# Fitting a nanobody to a bacterial cell surface protein

A binder gains little from covering exposed hydrophobic side chains if it strips water from nearby polar groups and offers them no partner. This site, in the loops of a bacterial cell surface protein, posed that problem: aromatic and aliphatic side chains lay among amides and charges.

Target sequence: MEIPGRVTDIQSWAFFGNRLISLNIPDSVTNIGIQAFAGNQLTEVHLPKGIKDIKLGTFASNKLQFVIIPDGVTEIKSDAFINNQLTSVTIPDSVMNIEMNAFRDNRLTKVTLGPETTYSSYSFDSTVEIVGGKLIN

Starting nanobody: QVQLVESGGGLVQAGGSLRLSCAASGSILSNYQRGWYRQAPGKQRELVATITSKGRTLYADSVKGRFTISRDNAKNTVYLQMNSLKPEDTAVYYCRHLAVDGDDYYDYWGQGTQVTVSS

Computed backbone of the complex, before any changes:
């Protein structure tokens, strides 16, 4: 699926529970609502460069294998990528906080975080090695 | 503020049915998702089924075809019809009401209702 290049705002639940397999979000998008793409079958997603956070459950319950978090994102909210198939994630130093369950129920083995990135013991599966960051529980 | 009252749980034999209800009261925003999560002993809470204010539904793979979520807008109530119940469906079932107003969201959980499926 390709979202038109003039779109700037994707509302909460806009594509919740659809059968989307692929998604290209244009860089014109600056806001993606909560759970907007939850419950699809996405294997990959292009995240727009202008977003400042990844909101609650935005990509929950998909089939993502890899994701690159854009520079400029400061918050990865609860459940953002819960229940996917991630084997790797790229998290830029701009990310200041990773909330509960954000990457839980994935296939990650090791994640590197910037020195100022805070996270909880529930942000990732308990088996994931975290390098860097600040655990806040 | 929203308050949630769950009902309809109990003990049932495998193959049986139960209907859960989640009635909401208070300041109910027009843009929301409501649904059910469950937590079995020693396991993490997991999604069961949800419905949005526009009528879109989502089901966990483990309950598709057996469970049906629906709503009665006049009563501000969401129902979960659970058919063909299995012992592995045994859990505390929590209603969740998640509402959005602009950039803000409001996340409410019920007290939980026990569902026990005996073999």
């Amino acid at each position: 699926m390709e979202i038109p290049g003039r779109v700037t705002d994707i509302q909460s639940w806009a594509f919740f529970g659809n059968r989307l397999i692929s998604l290209n979000i244009p860089d014109s998008v600056t806001n993606i609502g909560i759970q907007a793409f939850a419950g699809n079958q996405l294997t990959e997603v292009h995240l727009p460069k202008g977003i400042k956070d990844i909101k609650l459950g935005t990509f929950a319950s998909n089939k993502l294998q890899f994701v690159i978090i854009p520079d400029g994102v400061t918050e990865i909210k609860s459940d953002a990528f819960i229940n996917n198939q991630l084997t790797s994630v790229t998290i830029p130093d701009s990310v200041m906080n990773i909330e509960m369950n954000a990457f839980r129920d994935n296939r990650l083995t090791k994640v590197t975080l910037g020195p100022e990135t805070t996270y909880s013991s529930y942000s990732f599966d308990s088996t994931v090695e975290i390098v860097g960051g600040k655990l806040i529980n | 503020q929203v308050q949630l009252v769950e009902s309809g749980g109990g003990l049932v034999q495998a193959g049986g049915s139960l209907r859960l209800s989640c009635a909401a009261s208070g300041s109910i925003l027009s843009n929301y998702q409501r649904g059910w999560y469950r937590q079995a002993p020693g396991k993490q809470r997991e999604l069961v089924a949800t419905i949005t204010s526009k009528g879109r539904t989502l089901y966990a793979d483990s309950v598709k075809g057996r469970f049906t979520i629906s709503r009665d807008n006049a009563k501000n109530t969401v129902y979960l019809q659970m058919n063909s119940l299995k012992p592995e469906d045994t859990a505390v079932y929590y209603c969740r009401h998640l509402a959005v107003d602009g950039d803000d969201y409001y996340d409410y959980w019920g007290q939980g209702t026990q569902v026990t499926v005996s073999s």

All structures and binding outcomes here were predicted by computation, and none was measured. Numbering runs sequentially along each chain, without an antibody scheme. Residues belong to the nanobody unless identified as the target's. Each step was built on, and compared with, the best design so far.

## Step 1: Q33Y

Gln33 in CDR1 lay against target Trp13 and Phe16 and hydrogen-bonded to target Gln35. Tyrosine was expected to reduce affinity and was dropped. No reliable binding arrangement emerged, perhaps because the ring needed too much room.

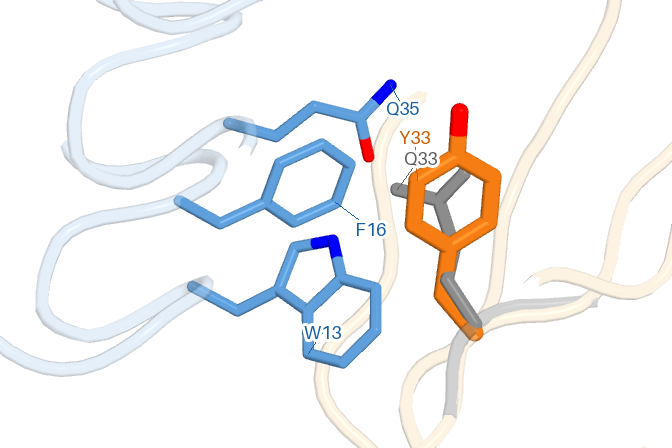
Q33Y overlaid on the earlier pose near target Trp13, Phe16 and Gln35, with the old side chain gray, the new one orange and target residues blue. In every panel, a dashed line is a polar contact in that particular model; the description keeps to bonds found in a majority of the models.

## Step 2: L58N

Leu58 in CDR2 touched target Phe16 and Gly17. Asparagine was expected to enhance affinity and was kept. It retained only the Phe16 contact, and Arg56 lost its hydrogen bond to the backbone of target Ala14, so the contacts did not explain the gain.

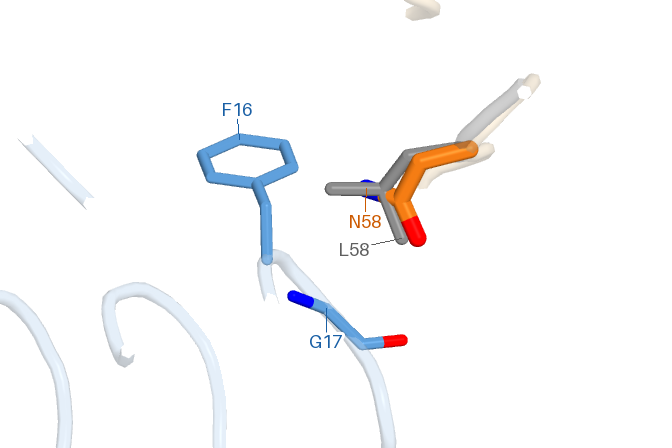
L58N near target Phe16 and Gly17, with the old binder overlaid on the new pose.

## Step 3: Q33A/L98M

Gln33 now contacted target Trp13, while Leu98 in CDR3 met target Trp13, Ile34 and Leu56. The pair was expected to reduce affinity and was discarded. Ala33 still reached Trp13, but Met98 traded leucine's hydrophobic partners for target Gln35. That loss may have outweighed a new salt bridge between Arg96 and target Asp79.

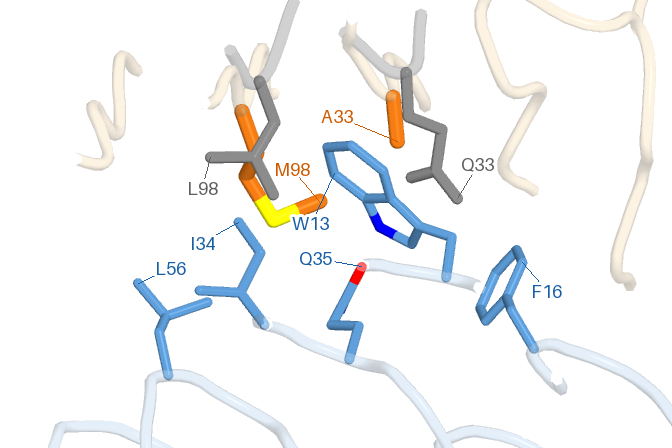
Q33A/L98M with target Trp13, Phe16, Ile34, Gln35 and Leu56.

## Step 4: D107Y

Asp107 in CDR3 had no persistent target contact. With tyrosine there, expected affinity fell sharply, and the complex could not be modelled with confidence. No lost contact accounted for this.

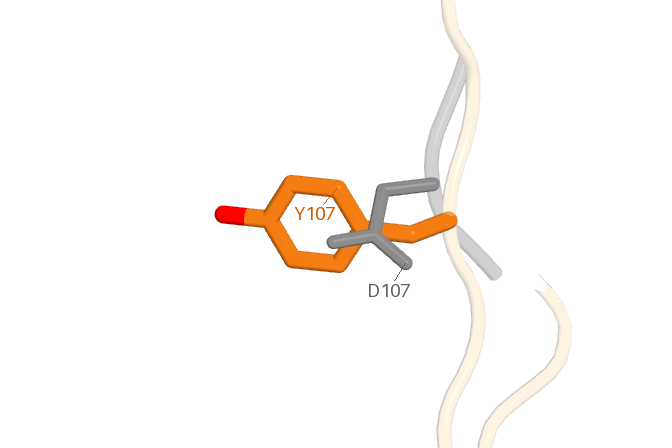
D107Y, with no target residue near enough to draw.

## Step 5: K54I/L98I

Lys54 in CDR2 made no lasting contact, whereas Leu98 rested on target Trp13, Ile34 and Leu56. The two isoleucines were expected to reduce affinity greatly, leaving the binding mode uncertain. Branching nearer the backbone may have spoiled the fit at 98, though K54I could also have contributed.

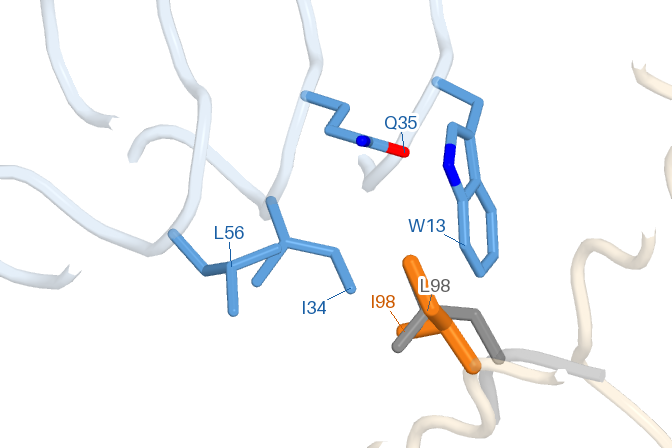
L98I with target Trp13, Ile34, Gln35 and Leu56.

## Step 6: Y32N/R56K/D107Y

Tyr32 in CDR1 grazed target Trp13, Arg56 in CDR2 hydrogen-bonded to that residue's backbone, and Asp107 had no steady partner. A large reduction in affinity was expected, and no dependable complex resulted. D107Y had done as much alone, so the other mutations could not be judged.

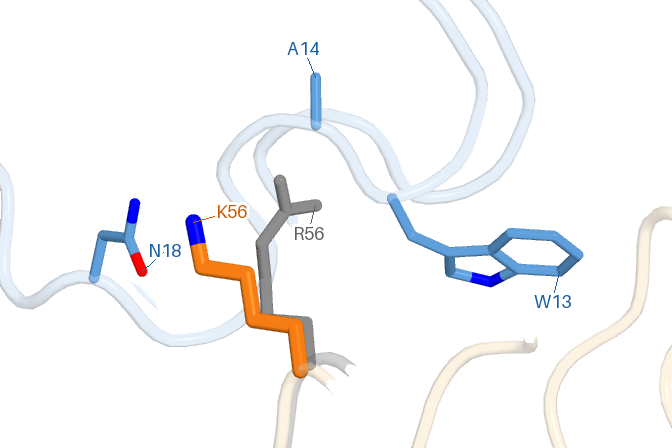
R56K overlaid on the earlier pose near target Trp13, Ala14 and Asn18.

## Step 7: T50L/D107Y

Thr50 in CDR2 sat against target Phe16, while Asp107 lacked a regular contact. This pair was also expected to reduce affinity severely. The nanobody's placement was unresolved, and D107Y obscured any effect of leucine.

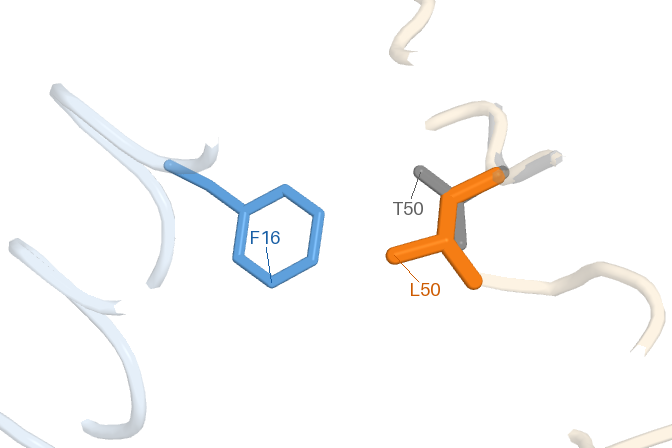
T50L overlaid on the earlier pose beside target Phe16.

## Step 8: N31I/R56K

Asn31 in CDR1 brushed target Trp13, whose backbone accepted a hydrogen bond from Arg56. Expected affinity dropped steeply, with no trustworthy model of the complex. Lysine keeps arginine's charge but lacks its reach and broad hydrogen-bonding group, a possible cause that could not be separated from N31I.

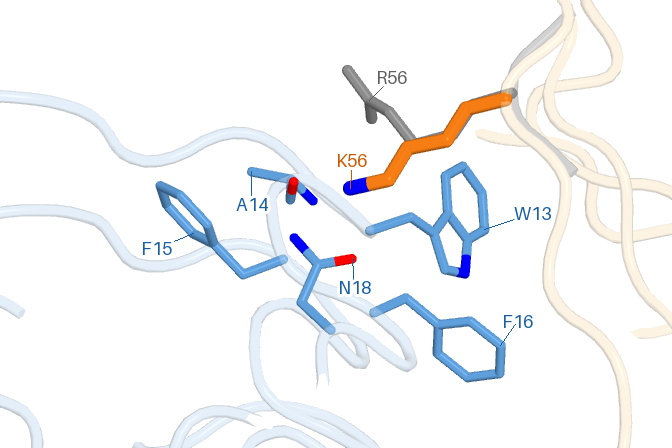
R56K overlaid on the earlier pose near target Trp13, Ala14, Phe16 and Asn18.

## Step 9: Q33A/N58L

Gln33 touched target Trp13, and Asn58 touched target Phe16. Together the mutations were expected to enhance affinity greatly, giving a new best design so far.

Ala33 stayed against Trp13, and Leu58 met target Phe16 and Gly39. Asn31 settled against Trp13, while framework Gln44 and the Arg45 backbone engaged target Arg104. Leu47 left Phe16, and Arg56 lost its bond to the Trp13 backbone. Since restoring Leu58 left Q33A as the only difference from the start, alanine accounted for the advance over that design, probably by letting the nanobody seat differently.

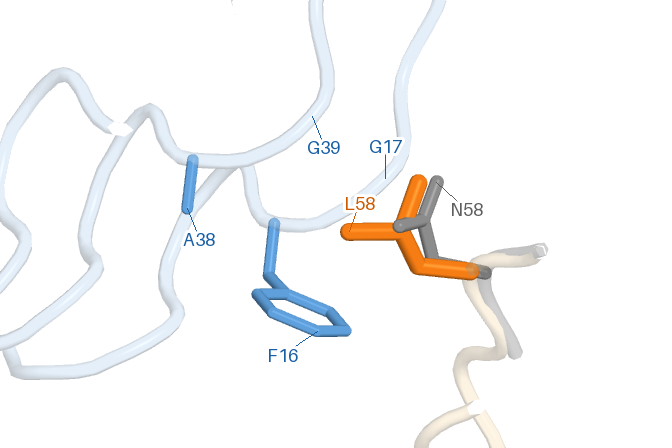
N58L near target Phe16, Gly17, Ala38 and Gly39, with the old binder overlaid on the new pose.

## Step 10: L58N/Y105E/D107Y

Leu58 contacted target Phe16 and Gly39. In CDR3, Tyr105 covered target Ile34 and Leu56, and Asp107 skimmed the latter. The combination was expected to reduce affinity markedly and yielded no credible binding geometry. Glutamate would suit that hydrophobic patch poorly, but D107Y again confounded the comparison.

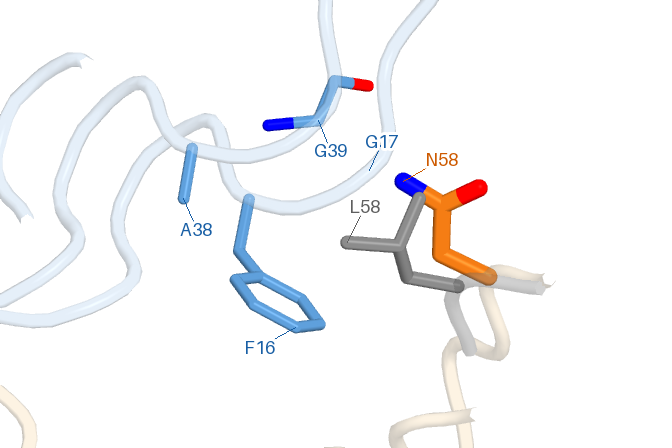
L58N overlaid on the earlier pose near target Phe16, Gly17, Ala38 and Gly39.

## Step 11: D107Y

Asp107 lay at the fringe of target Leu56. Tyrosine alone was expected to reduce affinity substantially in this background too. The ring found no steady partner, and the cost may have come from a disturbed CDR3 conformation.

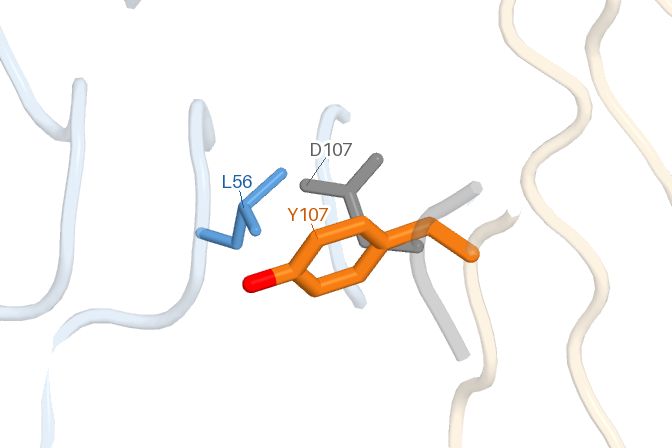
D107Y beside target Leu56.

## Step 12: Y32N/T50L/L58N

Tyr32 lightly touched target Trp13, Thr50 met target Phe16, and Leu58 met target Phe16 and Gly39. The trio was expected to enhance affinity, and all were carried forward alongside Ala33.

Asn32 remained marginal to Trp13, Leu50 and Asn58 both contacted Phe16, and Leu98 lost a contact with target Gln35. Leucine plausibly offered the phenyl ring more nonpolar surface than threonine had, but no mutation could be credited individually.

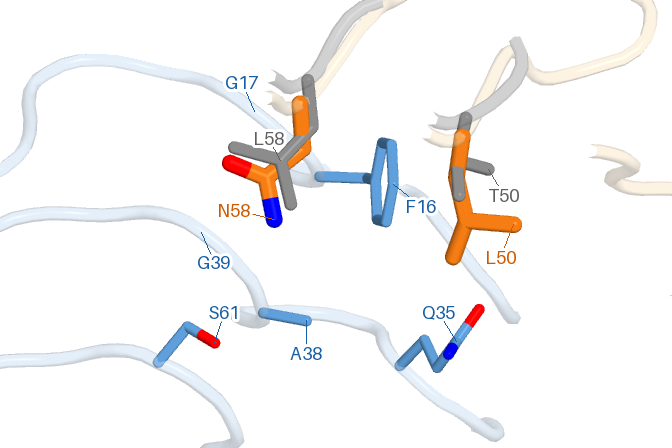
T50L and L58N with target Phe16, Gly17, Gln35, Ala38, Gly39 and Ser61.

## Step 13: N32P/N58G

Asn32 sat at the edge of target Trp13, and Asn58 lay against target Phe16. A major loss of affinity was expected, and the model gave no convincing placement. Proline restricts the backbone, while glycine loosens it and removes the side chain, so either could have been responsible.

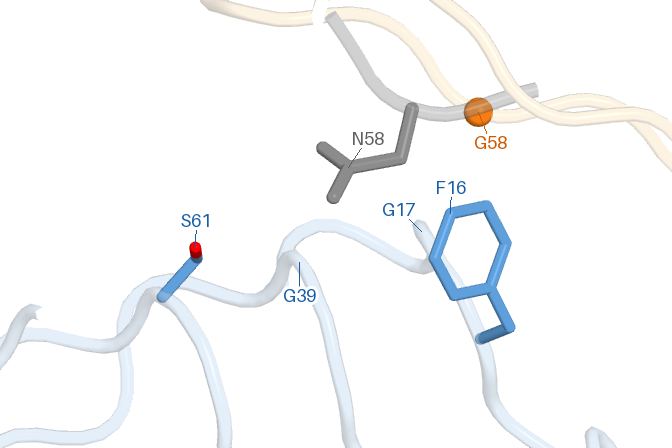
N58G with target Phe16, Gly17, Gly39 and Ser61.

## Step 14: A33Q

Ala33 rested on target Trp13. Restoring glutamine was expected to reduce affinity strongly. Yet Gln33 kept that contact and hydrogen-bonded to target Gln35, and Arg56 gained contact with target Phe16. Together with Q33Y, this suggested that a small side chain mattered more here than an extra hydrogen bond.

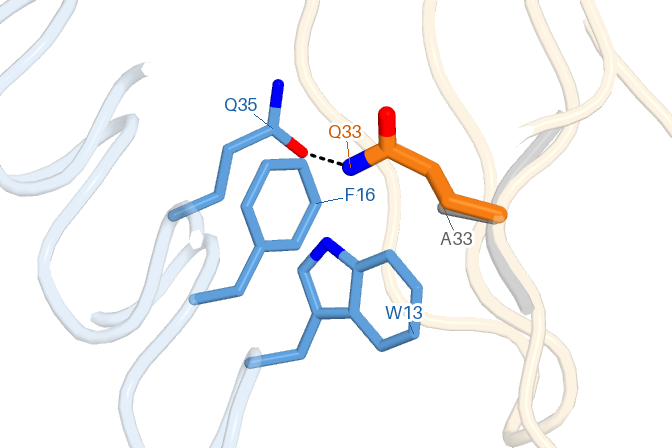
A33Q with target Trp13, Phe16 and Gln35.

## Step 15: L50I/R96F

Leu50 contacted target Phe16, and Arg96 in CDR3 formed a salt bridge with target Asp79. Expected affinity was much reduced by the pair. Ile50 still met Phe16 and Gln44 gained a hydrogen bond to target Arg104, but Phe96 found no stable contact. Leaving Asp79 without its counter-charge was the likelier cause, although it was not tested separately.

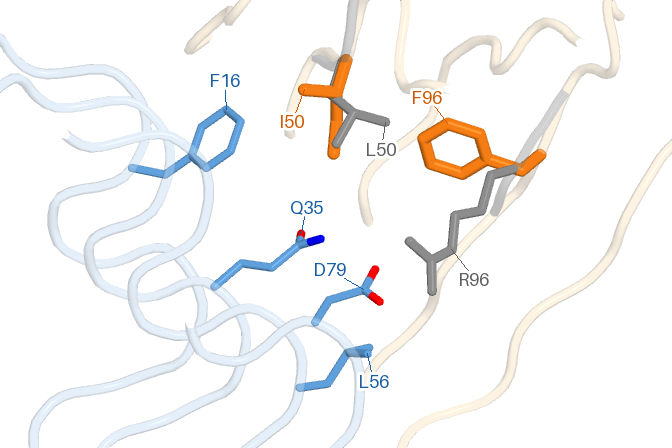
L50I/R96F with target Phe16, Gln35, Leu56 and Asp79.

## Step 16: T57E/Y105R

Thr57 in CDR2 grazed target Phe16 and Gly17, while Tyr105 lay over target Ile34 and Leu56. These mutations were expected to reduce affinity heavily, and no well-defined complex emerged. Both put charges near nonpolar surface, where shedding water was probably costly.

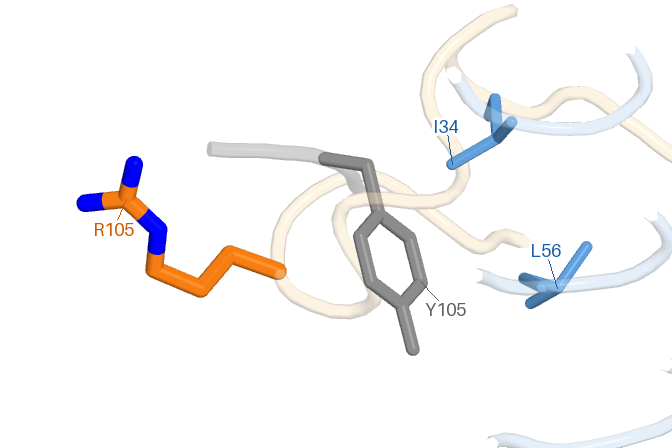
Y105R overlaid on the earlier pose near target Ile34 and Leu56.

## Step 17: N31I

Asn31 lay against target Trp13. Isoleucine was expected to reduce affinity and was not retained. It preserved that contact, and Gln44 gained a hydrogen bond to target Arg104, leaving the decline unexplained by contacts.

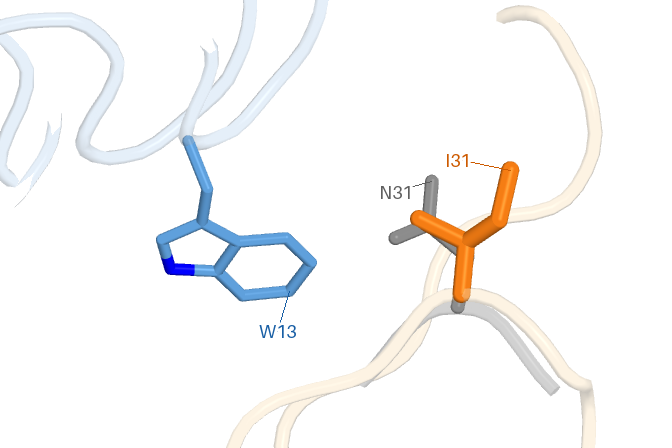
N31I beside target Trp13.

## The best design: Y32N/Q33A/T50L/L58N

The design from step 12 finished best, with a confidently modelled interface and far higher expected affinity than the start.

Final sequence: QVQLVESGGGLVQAGGSLRLSCAASGSILSNNARGWYRQAPGKQRELVALITSKGRTNYADSVKGRFTISRDNAKNTVYLQMNSLKPEDTAVYYCRHLAVDGDDYYDYWGQGTQVTVSS

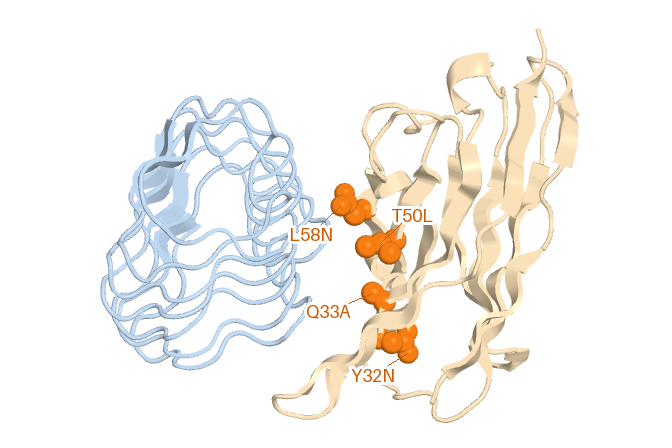
The final complex, with the target pale blue, the nanobody pale orange and side chains differing from the start as orange spheres.

## What this target wants

The predictions favored close nonpolar cover for the target's exposed rings. Asn31, Ala33, Thr52, Leu98 and Val100 surrounded target Trp13, while Leu50, Thr52 and Asn58 met target Phe16. Leu98, Val100 and Tyr105 together covered target Ile34 and Leu56. The clearest preference was for a small side chain at 33.

Polar contacts completed the modelled interface. Arg96 paired with target Asp79, Arg56 hydrogen-bonded to target Asn18, and the Arg45 backbone bonded to target Arg104, which Gln44 also touched.

The predictions disfavored glutamine or tyrosine at 33, isoleucine at 31 and tyrosine at 107. On weaker evidence, drawn from combined mutations, they favored keeping leucine at 98, arginine at 56 and 96, and an uncharged aromatic at 105, and avoiding proline at 32 together with glycine at 58.